Substitutions in a nanobody against D-alanine--poly(phosphoribitol) ligase subunit 2

The target, bacterial D-alanine--poly(phosphoribitol) ligase subunit 2: MTQLDRTYSQISEFVSRAFPLAKQREIGPDDSLFDNGIIDSMGTLEVIQFLEDEFGIEVSDEEMVDDHFESINRIARLVNSKLPDGLRDGQ

The starting nanobody (VHH), 115 residues long: QVQLQESGGGLVQAGGSLRLSCAASGSDISLYAVTWYRQAPGKQREWVATMFASGITDYASSVEGRFTLSRDNAKNTVYLQMNSLKPEDTAVYYCNLARGGVSYWGQGTQVTVSS

Predicted structure:
């Protein structure tokens, strides 16, 4: 299991807990969170706060916009790109 | 201003155990992702294990099943229990606390595993 897979699981668990519709609609890794009505602008800020608190990372203003938050997989890739090299075991 | 103190390192025979401590002052350790790294002479720093702020843990494959993270919020301390130690575990172990892109490092504690 890759570090990306572990990061995905943590984010998926949070999204399901914070946005119950995600669990109800069984949102998959690449499903659009916006198109499926799971999150909006405020929900994105909630996700960002979780990422910064849980993983210890910083999400810049430029990263807040767009494609990074389109799906759980994209959020996981963003997080993985910010983890120290040591946290990305199996590179 | 957050400060960290690692402790618990030492010399141990292969197959033995040690418990490292990462004690924080100046802030609540449960607010942080807490990571242990290690660095052997002449090698790059290697990720060992992380306890995320929620308490979820993750381990490098080389230590999974042998090392265990725990947190004691009353003592503001994260522990790394290291069992079944091997000579290749010999390194200086560092604790890192991170939140929101800001991180803090300890001084490191030496672990030496003799064969």
């Amino acid at each position: 299991m890759t570090q990306l897979d572990r990061t995905y699981s943590q984010i998926s668990e949070f999204v399901s807990r914070a946005f119950p519709l995600a669990k109800q609609r069984e949102i998959g890794p690449d499903d659009s969170l916006f198109d499926n009505g799971i999150i909006d602008s405020m929900g994105t800020l909630e996700v960002i706060q979780f990422l910064e608190d849980e993983f210890g990372i910083e999400v810049s203003d430029e990263e807040m916009v767009d494609d990074h938050f389109e799906s759980i997989n994209r959020i996981a890739r963003l997080v993985n790109s910010k983890l120290p090299d040591g946290l990305r075991d199996g590179q | 201003q957050v400060q960290l103190q690692e402790s618990g390192g030492g010399l141990v025979q292969a197959g033995g155990s040690l418990r490292l401590s990462c004690a924080a002052s100046g802030s609540d350790i449960s607010l942080y992702a807490v990571t242990w790294y290690r660095q052997a002479p002449g090698k790059q720093r290697e990720w060992v294990a992380t306890m995320f702020a929620s308490g979820i843990t993750d381990y490098a494959s080389s230590v999974e099943g042998r090392f265990t993270l725990s947190r004691d919020n009353a003592k503001n301390t994260v522990y790394l229990q290291m069992n079944s130690l091997k000579p290749e575990d010999t390194a200086v172990y560092y604790c890192n606390l991170a939140r929101g892109g800001v991180s803090y490092w300890g001084q490191g504690t030496q672990v030496t595993v003799s064969s």

The site combines helical target residues (Arg6, Gln10 and the stretch Glu52, Asp53, Glu54, Phe55) with two loop regions, Gly56 to Glu58 and the tail from Pro84 to Gln91. At the outset, the binder's CDR2 lies against target Arg6, Gln10, Glu54 and Phe55, its CDR3 reaches from Glu52 to Ile57, and its framework meets the tail. Numbering is sequential along each chain and follows no antibody scheme.

All structures and effects here come from computation, and none from experiment. Each variant is built on the incumbent, meaning the best design so far, and compared with it.

1. Think of Gly100Asp, in CDR3, as a large downgrade to predicted binding. The binder's Gly100 makes backbone hydrogen bonds with target Glu52 and Gly56, whereas the aspartate variant has no reliable docking arrangement. A side chain may crowd that close approach, and a negative charge is probably unwelcome beside an acidic stretch.

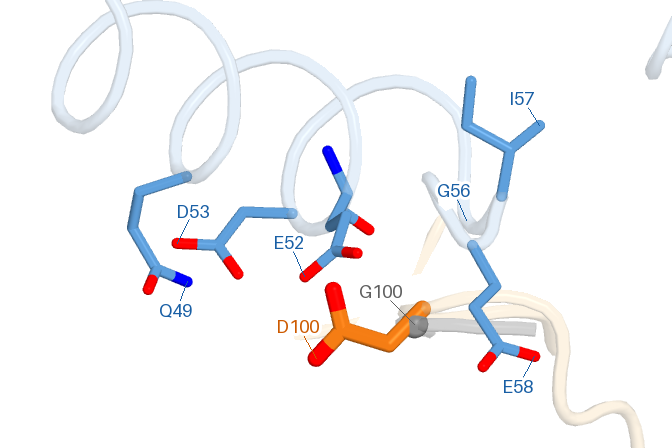
Gly100Asp overlaid on the earlier pose near target Glu52, Asp53 and Gly56, with the old side chain gray, the new one orange and target residues blue. Dashes in these pictures mark polar contacts in a single prediction; the description keeps to bonds found in a majority of the models.

2. In the predictions, Phe52Trp with Gly100Val and Gly101Thr appears to compromise binding severely. The binder's Phe52, in CDR2, rests against target Gln10, Glu54 and Phe55, while its two CDR3 glycines bond to the backbone of Glu52, Gly56 and Ile57. The variant cannot be placed with confidence. A larger ring and two branched residues add bulk at both contact points, but their separate effects are unknown.

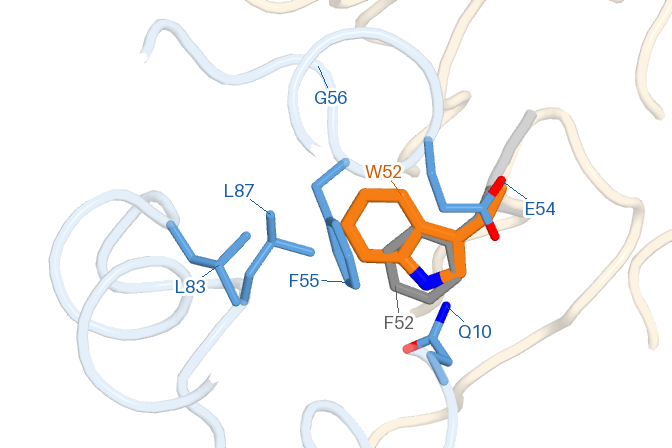
Phe52Trp superimposed on the earlier pose, with target Gln10, Glu54, Phe55 and Leu87.

3. With Ala33Ile, Ile56Lys and Asp58His in place, the binder is predicted to underperform the incumbent. Originally, CDR1's Ala33 touches target Phe55, and in CDR2 Ile56 touches Gln10 while Asp58 forms a salt bridge with Arg6. The variant docks differently. Ile33 meets target Leu45, Glu46 and Gln49, and Lys56 pairs with target Glu52 and Glu58. His58 hydrogen-bonds to target Glu52, Asp61 and the Val59 backbone, and lies against Met64. The more positive CDR2 may favor this acidic surface, but the new contacts apparently do not make up for the old ones.

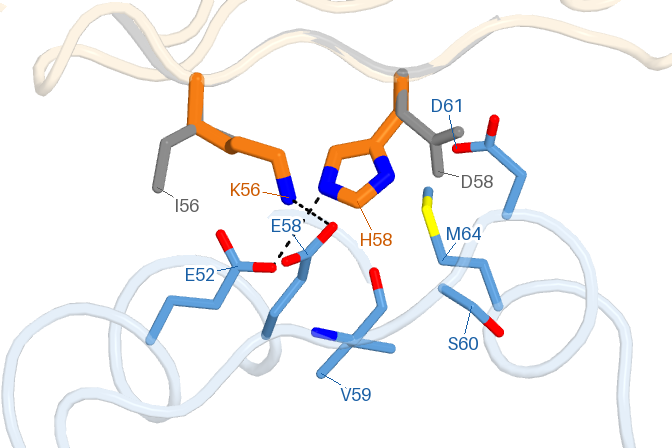
Asp58His and Ile56Lys, with the old binder laid onto the new pose beside target Glu52, Glu58, Asp61 and Met64.

4. Summary for Ala53Ser, in CDR2: a predicted setback. The binder's alanine only grazes target Asp53 and Glu54. Serine hydrogen-bonds to the Asp53 backbone and to Glu54, and its own backbone bonds with that of Glu54. Meanwhile, binder Asp58 gains contact with target Leu87 and binder Phe52 loses Gln10. Extra hydrogen bonds need not help, perhaps because fitting even a hydroxyl here shifts the loop.

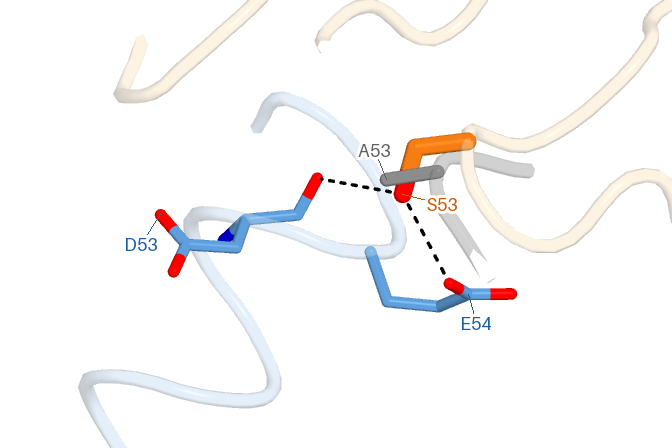
Ala53Ser beside target Asp53 and Glu54.

5. Think of Ala53His as a steep downgrade in computed binding. The ring presses against target Asp53 and Glu54, which alanine scarcely reaches, and the residue makes a backbone hydrogen bond with Glu54. These contacts alone do not explain the drop, though alongside the serine result they suggest that space is tight.

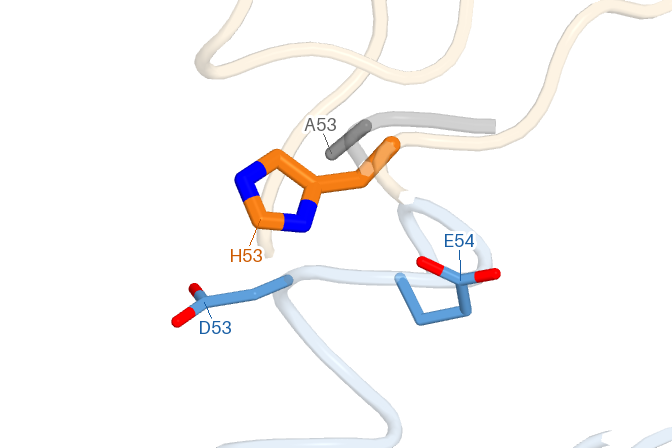
Ala53His next to target Asp53 and Glu54.

6. Going by the modelling, Phe52His appears to weaken binding badly. Phenylalanine's contacts with target Gln10, Glu54 and Phe55 give way to a complex with no dependable pose. Histidine is smaller and more polar, so the likely lesson is that target Phe55 needs a nonpolar partner and that being aromatic is not enough.

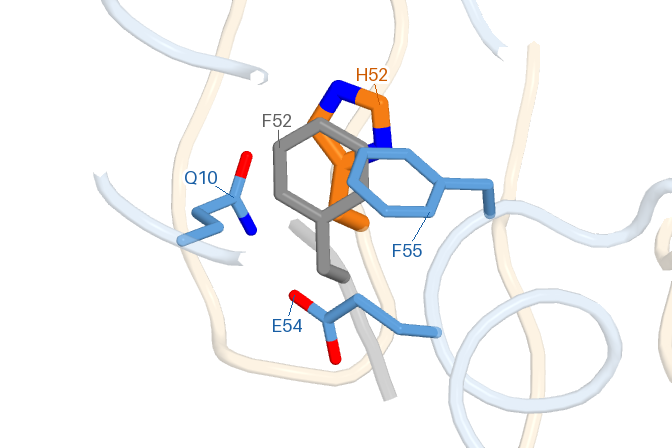
Phe52His with target Gln10, Glu54 and Phe55.

7. With Ala53Pro, Ala98Pro and Gly100Met in place, the binder falls far below the incumbent in predicted binding. The residues replaced brush target Asp53 and Glu54 (Ala53), rest on Gly56 (Ala98, in CDR3) and bond to the backbone of Glu52 and Gly56 (Gly100). No convincing arrangement emerges for the variant. The prolines restrict two loops and methionine adds bulk at a close approach, so any of the three could be responsible.

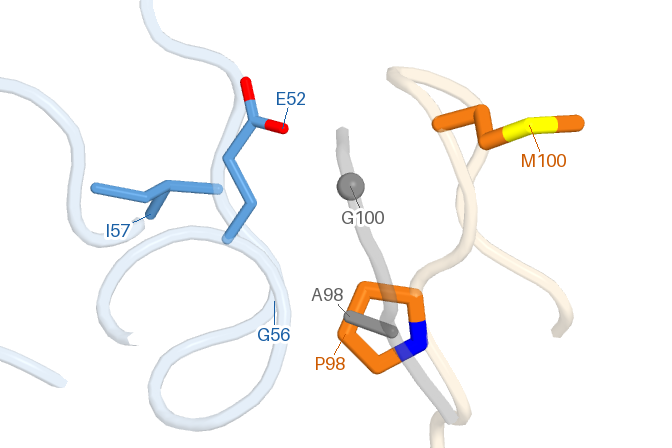
Gly100Met and Ala98Pro mapped onto the earlier pose near target Glu52, Gly56 and Ile57.

8. Summary for Ala53Ile: a major setback in the prediction. Alanine's light contact with target Asp53 and Glu54 is replaced by no trustworthy docking at all. A branched, greasy side chain probably suits neither the space nor the two carboxylates.

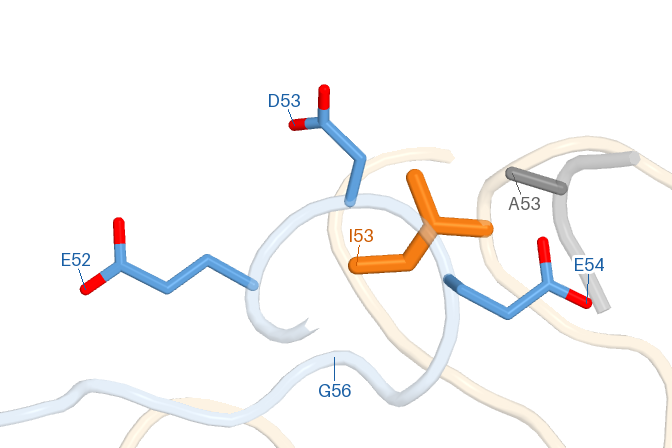
Ala53Ile among target Glu52, Asp53, Glu54 and Gly56.

9. Think of Ala53Leu as a large downgrade to expected binding. Leucine branches one carbon farther out than isoleucine, yet it too leaves the pose uncertain where alanine sits lightly against target Asp53 and Glu54. Size therefore looks more important than the branch point.

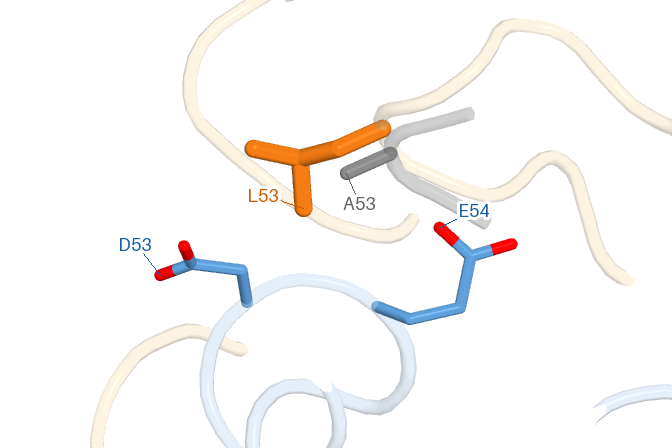
Ala53Leu alongside target Asp53 and Glu54.

10. According to the calculations, Asp28Val in CDR1 appears to boost binding. Neither residue makes lasting contact with the target, although binder Phe52 now reaches target Leu87. Removing a negative charge might help against an acidic protein, or the loop might settle differently, but the contacts do not establish a cause. This variant becomes the incumbent.

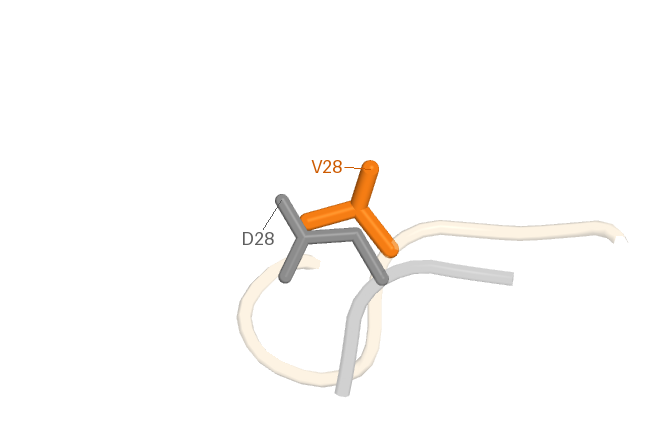
Asp28Val, with no target residue near enough to be drawn.

11. With Ala33Pro in place, the binder underperforms the new incumbent in the prediction. Proline sits against target Glu54, Phe55 and Gly56, all of which alanine barely reaches here. Binder Gly100 gains a backbone bond with Gly56, and binder Ala53 trades its bond to the Glu54 backbone for another hydrogen bond to that residue. However, binder Tyr37 loses target Pro84 and binder Phe52 loses Leu87. The closer local fit may come at the expense of the tail, and the substitution is not kept.

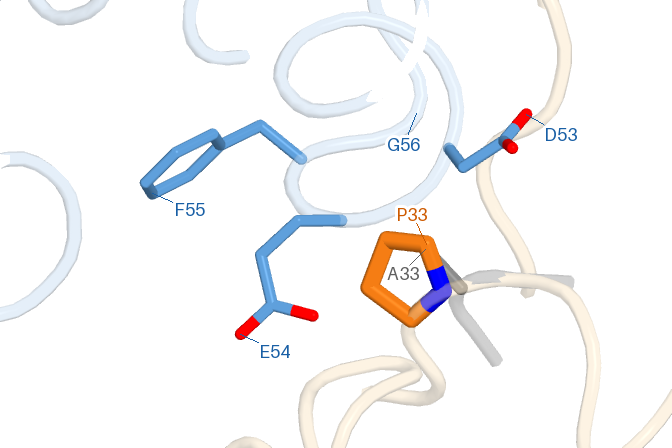
Ala33Pro against target Glu54, Phe55 and Gly56.

12. Summary for Leu31His with Phe52Met and Asp58Trp: a severe predicted setback. In the incumbent, CDR1's Leu31 skims target Asp53, and Phe52 contacts Glu54, Phe55 and Leu87. Binder Asp58 pairs with target Arg6, touches Leu87 and hydrogen-bonds to Gln91. The variant finds no secure placement. Losing both a flat ring and a salt bridge is a plausible cause, though no substitution is tested separately.

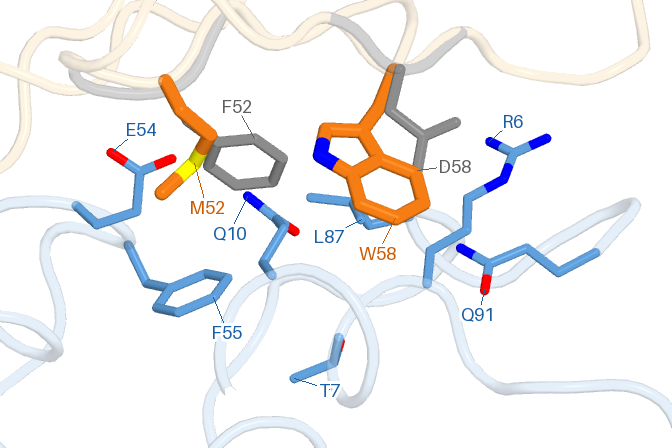
Phe52Met and Asp58Trp overlaid on the earlier pose, with target Arg6, Glu54, Phe55, Leu87 and Gln91.

13. Think of Asp58Glu as an upgrade to predicted binding. Glutamate keeps the salt bridge with target Arg6 and the contact with Leu87, but drops the hydrogen bond to Gln91. Binder Phe52 shifts from target Leu87 to Leu83. The extra methylene may let the same charge reach its partner more comfortably, though the contacts show no obvious gain. The incumbent now carries Val28 and Glu58.

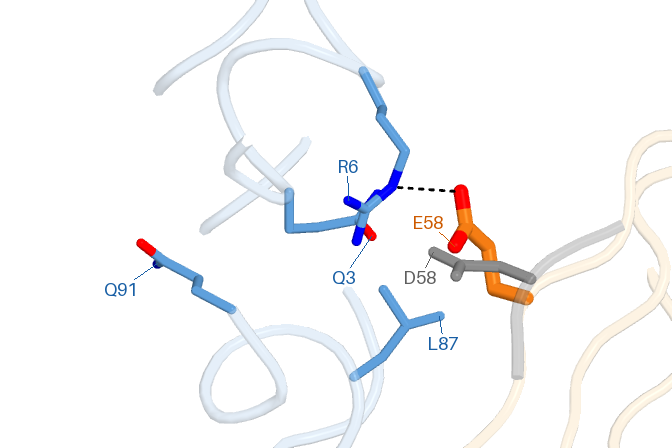
Asp58Glu near target Arg6, Leu87 and Gln91.

14. As modelled, Ala33Pro together with Ala53Gly and Ala98Leu appears to strengthen binding. Pro33 again turns a marginal approach into packing against target Glu54, Phe55 and Gly56. Gly53 keeps the bond between its backbone and that of Glu54, and adds a second hydrogen bond to that residue. Leu98 retains target Gly56 and extends to Pro84.

Elsewhere, binder Tyr32 gains target Asp53 and binder Thr35 gains Leu87. Framework Trp47 exchanges target Pro84 and Gly86 for Arg88, and binder Phe52 leaves Leu83. Glycine fits the idea that position 53 is cramped, and leucine may supply the tail contact that proline alone gave up. Still, no substitution can be credited individually. All three pass into the incumbent.

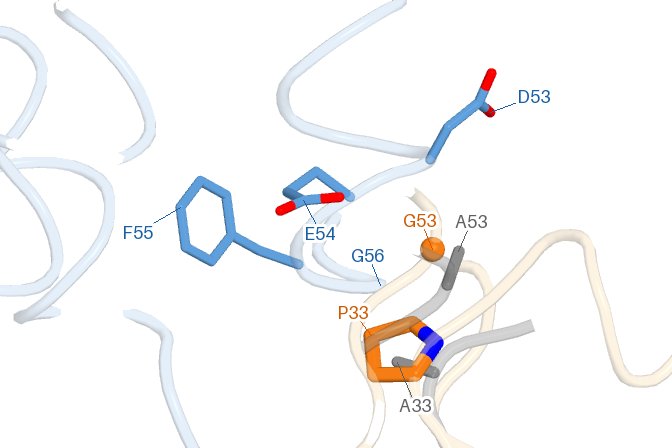
Ala33Pro and Ala53Gly beside target Asp53, Glu54, Phe55 and Gly56.

15. With Tyr59Leu in CDR2, the binder is expected to underperform the incumbent. Tyrosine only just reaches target Gln91, and leucine has no persistent contact. Binder Glu58, which in this incumbent engages Gln91, loses that hydrogen bond and packing while regaining a salt bridge with Arg6. Binder Ser61 also loses its backbone bond with target Gly90. The tyrosine may thus help its neighbors hold the tail.

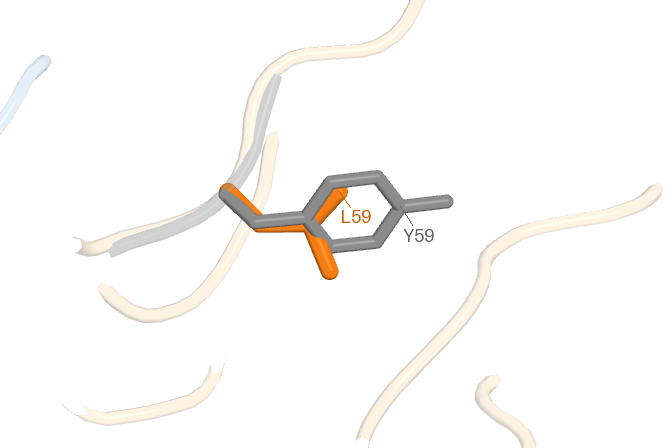
Tyr59Leu, with no target residue within drawing range.

16. Summary for Gly100Trp: a large setback in computed binding. The backbone hydrogen bond to target Gly56 survives, but the indole adds no contact, and binder Glu58 loses its hold on Gln91. The contacts hardly account for so large a drop. Since aspartate also does poorly here, the loop may depend on glycine's small size or backbone freedom.

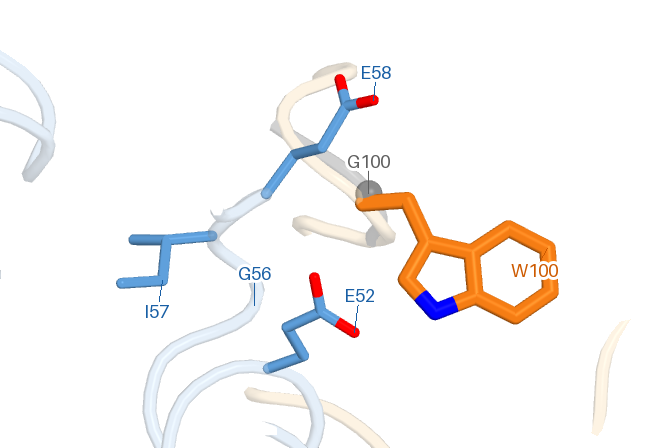
Gly100Trp near target Glu52, Gly56, Ile57 and Glu58.

The best design overall is variant 14, carrying Asp28Val, Ala33Pro, Ala53Gly, Asp58Glu and Ala98Leu. Its interface is modelled with confidence, and it is predicted to bind far better than the starting nanobody.

Its sequence: QVQLQESGGGLVQAGGSLRLSCAASGSVISLYPVTWYRQAPGKQREWVATMFGSGITEYASSVEGRFTLSRDNAKNTVYLQMNSLKPEDTAVYYCNLLRGGVSYWGQGTQVTVSS

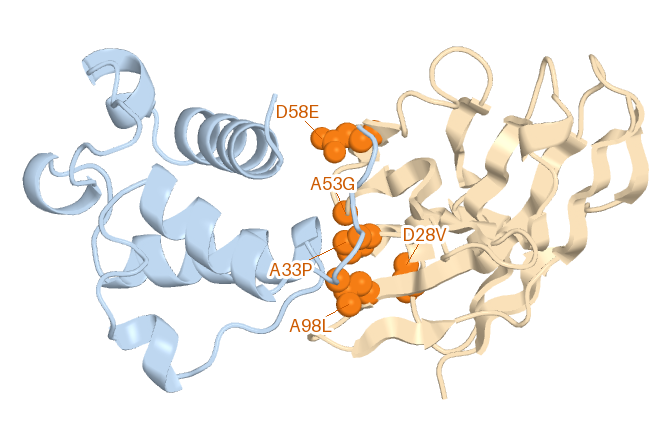
The whole final complex, with the target pale blue, the binder pale orange and side chains that differ from the start as orange spheres.

The predictions favor a binder that lies close along target Asp53 to Gly56 while also holding the tail. Along that stretch, they favor backbone hydrogen bonds from small residues: Gly53 and Ser54 to target Glu54, and Gly100 and Gly101 to target Gly56. Binder Phe52 provides a nonpolar ring against target Phe55, joined by Pro33, while Tyr32 covers target Asp53. Pro33 is favored only in the design that also has Gly53 and Leu98.

At the tail, the favored design sets Leu98 against target Pro84, Thr35 and Trp47 against Leu87, and Ser61 against the Gly90 backbone. Binder position 58 prefers an acid, with glutamate ahead of aspartate, and in the final model it pairs with target Arg88 and hydrogen-bonds to Gln91. Tyr59 beside it and Val28 away from the interface are also favored despite making little or no contact.

The predictions argue against anything larger than alanine at binder position 53, replacing Gly100, putting a polar ring at 52, and giving up tail contacts for a closer fit elsewhere.